User: The target is a nucleotidyltransferase domain-containing protein from Chloroflexota.

Target sequence: MRGRRVENAPEGNRLLERQTLLEQELRRVVEALRGSGTQLIVLFGSAARGEIAPWSDLDIIVVLDSELSFIKRLGWLYERIQPRVGLDLLAYTPQEFEAIRQRPFIRQAMEEGKVLYEARSNP

Starting nanobody, numbered sequentially along the chain: QVQLQESGGGLVQPGGSLRLSCAASGSSVSDYVMGWYRQPPGKQREWVATILFRGSTYYADSVKGRFAISRDNAKNTVYLQMNDLKPEDTAVYYCNAWDGLTDSWGQGTQVTVSS

Backbone model:
């Protein structure tokens, strides 16, 4: 393991460390969620906008097949991910996502968001 | 079903501040994506602010930096702190609870910003 070396301005040191941690966690989350039934994973919020602070967390929308209710689905996903940083997760089935994609908050999140994973399956 | 009651609206001068409250009953605010919307006179209802399950907050561009949404789970209440108010902020303000699929709405509280 390579040790961290931070030689930027004082505030830049903590921000670089946080950015590296968030990037590592994003890769891990994508791998935990990829596979059969996951169609889309989008990062949004401050991390997607590049507005990283030392306390920044991840905000993620995932679209996946699920027979669980919205709340139970979140619990199941948190168990699978075992997040190492703060994580706000919105998890929709494809049908739910189509019904809610025009909500202003969701539109803003998707417009500023970065696609971390997208399945190539046809709609 | 969650029931929502807004309060704290009123008449205020430009540059002033108000804090709106949204008291919830029947369910915990922590089980919802909570938000504020507003309907200006003669216009469609528009989104103002959202607070996610774990506390991340988001704002419409027109209010960013001036408004702050917050949540007090112990009081089962969501707030909207509105600073540096402008005449364009005049509207009926609605609290919203969204479970990811369906919405619950309050009755609204009037905010009037006038010279």

Expert: All structures and binding outcomes here are computer predictions, not measurements.

User: How do binder replacements Arg54 to Ser and Trp98 to Lys affect complex formation?

Expert: It is predicted to be strongly disfavoured, so the starting design remains the reference. Originally, Arg54 in CDR2 meets target Tyr78, Leu87 and Asp88, while Trp98 in CDR3 lies against target Tyr92, Ile100, Arg103 and Ile106. The variant cannot be placed reliably, so repulsion between Lys98 and target Arg103 is only a possibility.

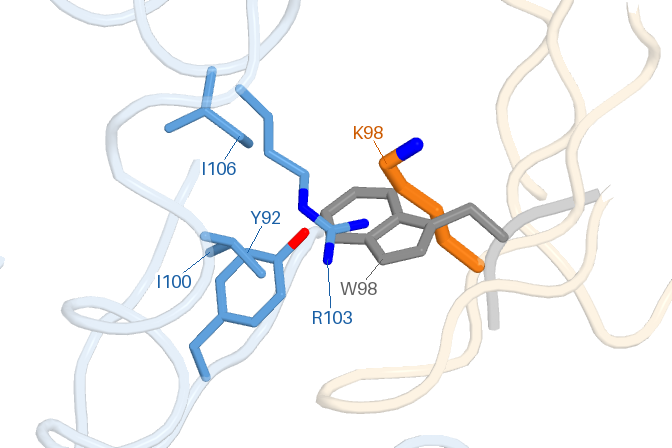
Trp98 to Lys, with the old side chain gray, the new orange, and target Tyr92, Ile100, Arg103 and Ile106 blue. Here and below, any dashes link polar atoms that lie close in one sampled model; some don't hold up in repeat predictions, and the text doesn't count them.

User: With Arg54 to His and Ser56 to Pro, would the binder lose grip?

Expert: Yes, its predicted grip loosens. His54 only grazes target Asp88, and Pro56 touches target Asp59 and Asp88 without serine's hydrogen bonds. These acidic residues probably prefer a donor, which proline lacks.

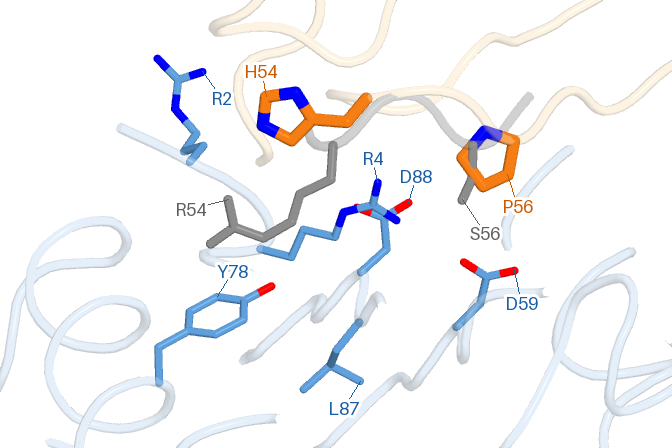
Arg54 to His and Ser56 to Pro beside target Asp59, Tyr78 and Asp88.

User: Is Leu52 to Phe with Tyr59 to Gln better, worse or a tie?

Expert: Far worse, as modelled. Phe52 keeps leucine's target partners, Phe44, Asp88, Leu90 and Phe105, and Gln59 loses only a marginal contact. However, neighbouring binder residues lose contacts with target Leu90 and Tyr78 and a hydrogen bond to Asp59, suggesting that the larger ring displaces CDR2.

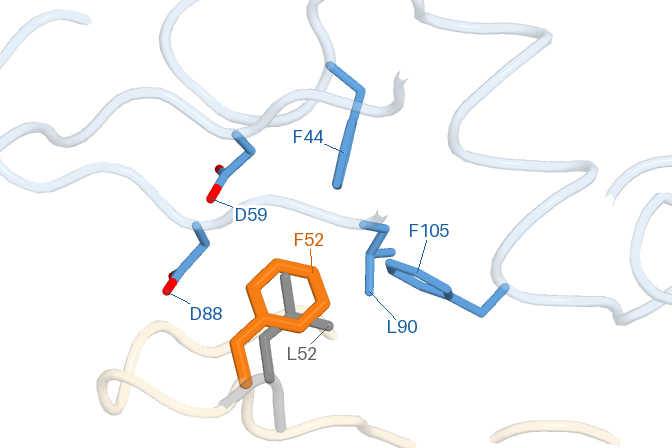
Leu52 to Phe among target Phe44, Asp88, Leu90 and Phe105.

User: Does Gly55 to Val with Tyr58 to Trp raise, lower or preserve binding?

Expert: It lowers predicted binding. Trp58 still covers target Phe44, Gly45 and Phe105 but lacks tyrosine's hydrogen bond to Asp59. Val55 adds little, while binder Arg54 and Ser56 each lose a hydrogen bond.

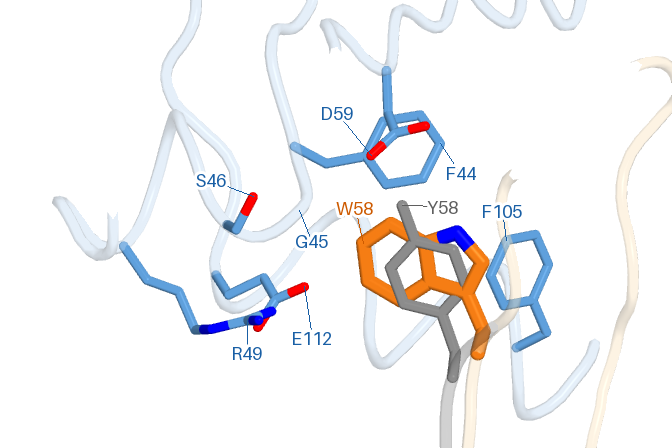
Tyr58 to Trp near target Phe44, Asp59 and Phe105.

User: Any binding penalty from Leu52 to Tyr with Phe53 to Leu?

Expert: Yes, a large predicted penalty. In the reference, Leu52 and Phe53 cover a hydrophobic target patch including Phe44, Phe70, Leu74 and Leu90. Tyrosine may be too bulky at 52, but there is no dependable structure to show it.

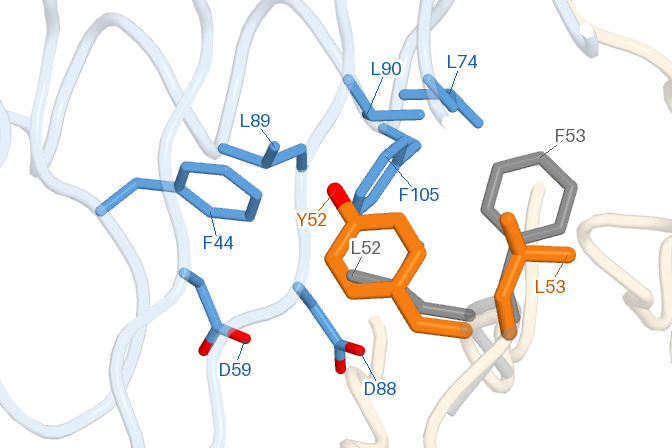
Leu52 to Tyr and Phe53 to Leu near target Phe44, Leu74 and Leu90.

User: What is the expected outcome of Phe53 to Leu with Trp98 to Met?

Expert: Probably improved binding, and this variant becomes the reference. Leu53 keeps target Leu74 and gains a backbone hydrogen bond to Asp88, while Met98 retains only target Arg103. Binder Asp31 and Asp99 now reach target Ile71 and Phe70, respectively. Both new side chains pack less extensively, so the gain may come from the loops resettling.

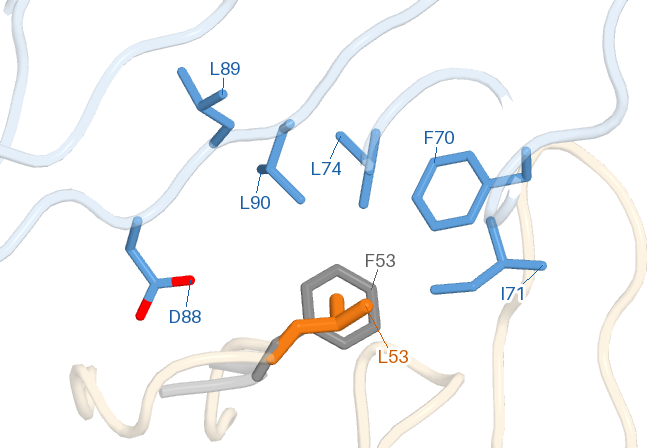
Phe53 to Leu beside target Phe70, Leu74 and Asp88.

User: How do Met98 to Glu, Gly100 to Pro and Asp103 to Glu affect complex formation?

Expert: It is predicted to be favoured, and all three join the reference. Glu98 adds a salt bridge to target Arg103, and binder Glu103 keeps aspartate's bridge while also resting against that arginine. Pro100 sits on target Phe70, Tyr92 and Glu96, where glycine offered little. Charge pairing and a stiffer CDR3 may both contribute.

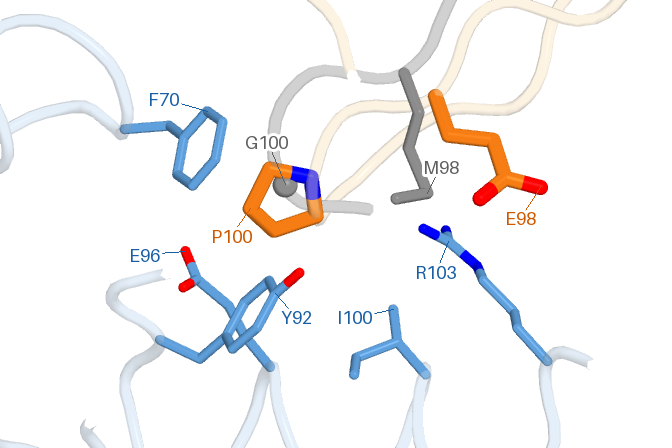
Gly100 to Pro and Met98 to Glu with target Phe70, Tyr92, Glu96 and Arg103.

User: Would Leu52 to Asn, Gly55 to Lys and Thr102 to Tyr loosen the grip?

Expert: Yes, the modelled grip loosens greatly. Polar Asn52 loses leucine's contacts with target Phe44 and Phe105, and binder residues 54 to 56 lose their backbone hydrogen bonds to target Asp88. Tyr102, like threonine, only brushes target Arg103.

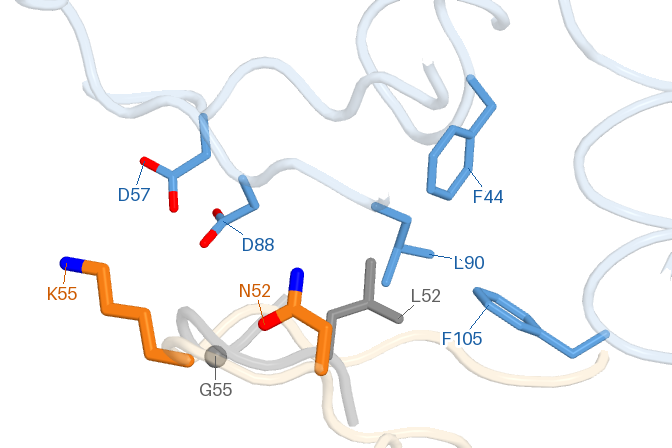
Leu52 to Asn and Gly55 to Lys near target Phe44, Asp88 and Phe105.

User: Better, worse or tie for Asp31 to Asn with Pro100 to Gln?

Expert: Worse, by prediction. Asn31 in CDR1 still meets target Ile71, and Gln100 keeps proline's partners. The contacts do not explain the decline, though losing proline's rigidity might.

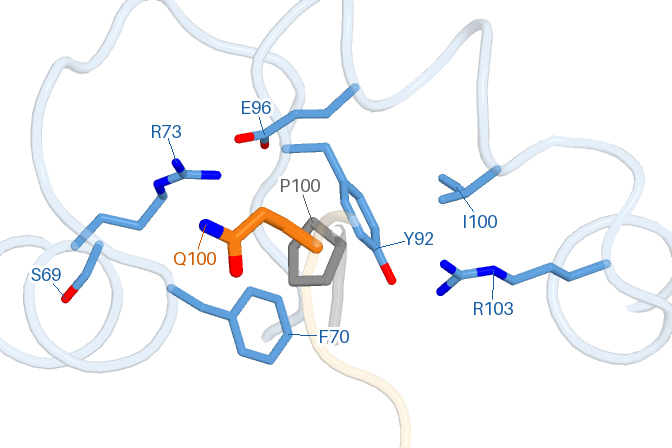
Pro100 to Gln beside target Phe70, Tyr92 and Glu96.

User: Do Leu53 to Tyr, Gly55 to Phe and Glu98 to Lys raise, lower or preserve binding?

Expert: They lower predicted binding sharply, leaving the binder's placement uncertain. In the reference, these positions contact target Phe70, Asp88 and Arg103, respectively. Lysine reverses a salt-bridging charge, and the added rings may crowd CDR2.

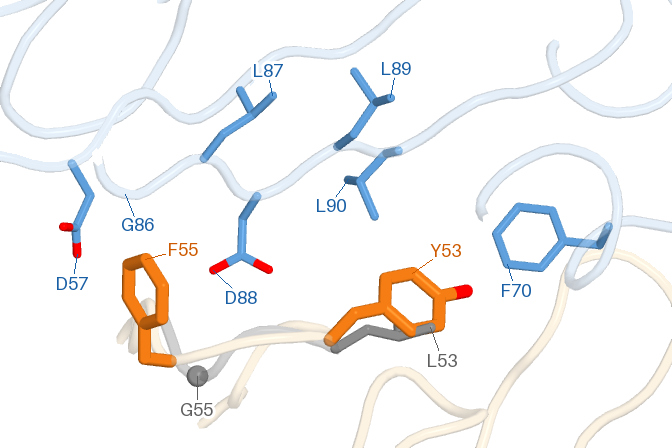
Leu53 to Tyr and Gly55 to Phe near target Phe70 and Asp88.

User: Any penalty from Arg54 to Phe, Ser56 to Asn and Glu98 to Thr?

Expert: Yes, a heavy one is predicted. Phe54 preserves arginine's contacts, but Asn56 loses serine's side-chain hydrogen bond to target Asp88. Neither neutral Thr98 nor binder Glu103 forms a salt bridge with target Arg103, which plausibly adds to the cost.

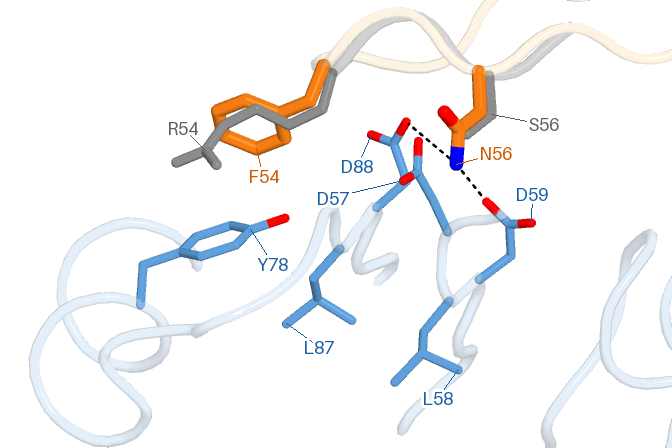
Ser56 to Asn and Arg54 to Phe beside target Asp59, Tyr78 and Asp88.

User: What is expected from Gly55 to Tyr with Glu103 to Trp?

Expert: Probably about unchanged binding, so the reference stays. Tyr55 loses glycine's backbone hydrogen bond to target Asp88. Trp103 gives up a salt bridge but lies against target Arg103 and Pro104, and binder Thr102 gains a backbone hydrogen bond to that arginine. Gains and losses may cancel.

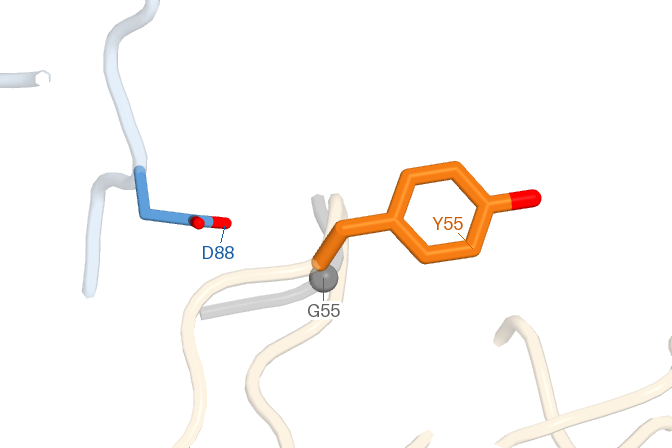
Gly55 to Tyr beside target Asp88.

User: What do Leu53 to Phe, Gly55 to Arg and Pro100 to Trp do to complex formation?

Expert: It is predicted to be strongly disfavoured. Phe53 covers more hydrophobic surface and Arg55 pairs with target Asp57, but Trp100 loses target Tyr92, and binder Arg54 stops packing against target Tyr78 and Asp88. The extra bulk may disturb both loops.

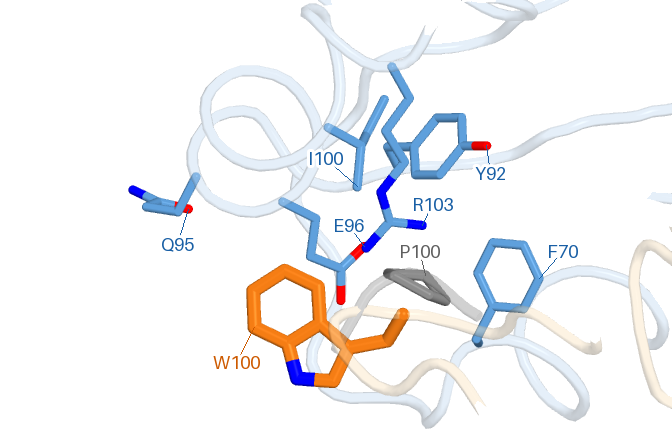
Pro100 to Trp near target Phe70, Tyr92 and Glu96.

User: Would the binder lose grip with Tyr58 to Arg, Asp99 to Tyr and Glu103 to Trp?

Expert: Yes, its computed grip weakens greatly. Arg58 pairs with target Glu112 but loses tyrosine's hydrogen bond to target Asp59 and approaches the like charge of target Arg49. Trp103 forfeits a salt bridge, and Tyr99's new contact with target Phe70 apparently cannot compensate.

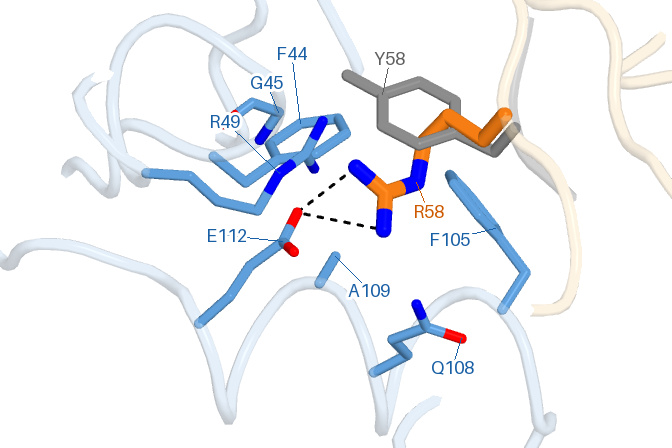
Tyr58 to Arg among target Phe44, Arg49, Phe105 and Glu112.

User: Is Tyr58 to Lys with Glu98 to Trp better, worse or a tie?

Expert: Far worse in the prediction, with no trustworthy bound arrangement. Likely causes are removing the ring that lies on target Phe44 and Phe105 and the charge that pairs with target Arg103.

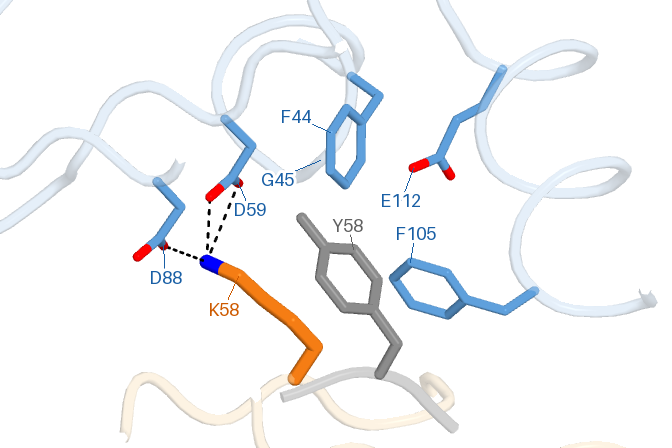
Tyr58 to Lys near target Phe44, Asp59 and Phe105.

User: Does Leu53 to Ile with Glu98 to Trp raise, lower or preserve binding?

Expert: It lowers expected binding substantially. Ile53 keeps target Phe70 and adds Leu74, and Trp98 recovers its original contacts. Yet the salt bridges from binder positions 98 and 103 to target Arg103 disappear, suggesting that charge pairing outweighs extra packing here.

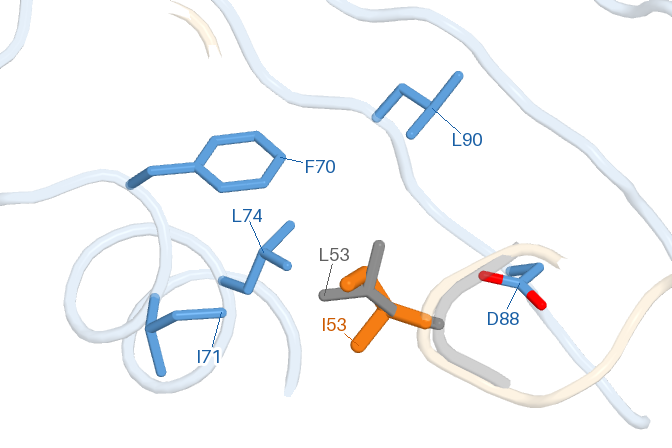
Leu53 to Ile beside target Phe70 and Leu74.

User: Any penalty from Arg54 to His, Tyr58 to Trp and Glu98 to Lys?

Expert: Yes, a severe predicted penalty, and no reliable complex emerges. His54 and Trp58 both lack the original residues' hydrogen bonds in earlier variants, and Lys98 may repel target Arg103, which glutamate attracts.

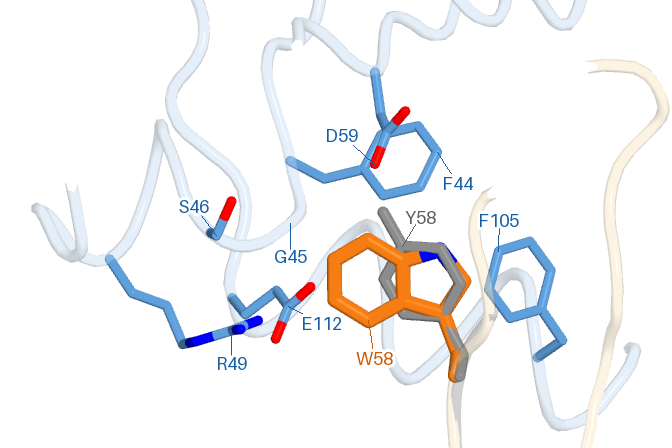
Tyr58 to Trp, laid onto the reference's pose, near target Phe44, Asp59 and Phe105.

User: Which design is best overall?

Expert: The reference carrying Phe53 to Leu, Trp98 to Glu, Gly100 to Pro and Asp103 to Glu. It is predicted to bind far better than the start, with a confidently modelled interface.

Its sequence: QVQLQESGGGLVQPGGSLRLSCAASGSSVSDYVMGWYRQPPGKQREWVATILLRGSTYYADSVKGRFAISRDNAKNTVYLQMNDLKPEDTAVYYCNAEDPLTESWGQGTQVTVSS

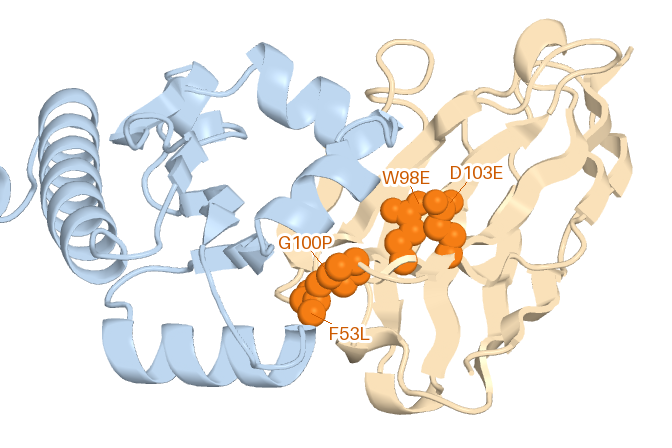
The final complex, with the target pale blue, the binder pale orange and the changed side chains as orange spheres.

User: What does this target want from a binder?

Expert: Replacements come in groups, so individual preferences are inferred. In CDR2, the predictions favour a medium-sized hydrophobic Leu52 against target Phe44 and Phe105, Leu53 by target Phe70, and long Arg54 along target Tyr78. Small Ser56 hydrogen-bonds to target Asp59 and Asp88, while Tyr58 supplies both a ring and a hydroxyl. Framework Trp47 covers target Pro104 and Phe105 but is never varied.

In CDR3, they favour acidic side chains facing target Arg103, especially Glu98, with Glu103 more negotiable, and a compact Pro100 against target Phe70 and Tyr92. They argue against aromatic or polar residues at binder position 52, losing hydrogen bonds at 56, and positive charge at 58 or 98.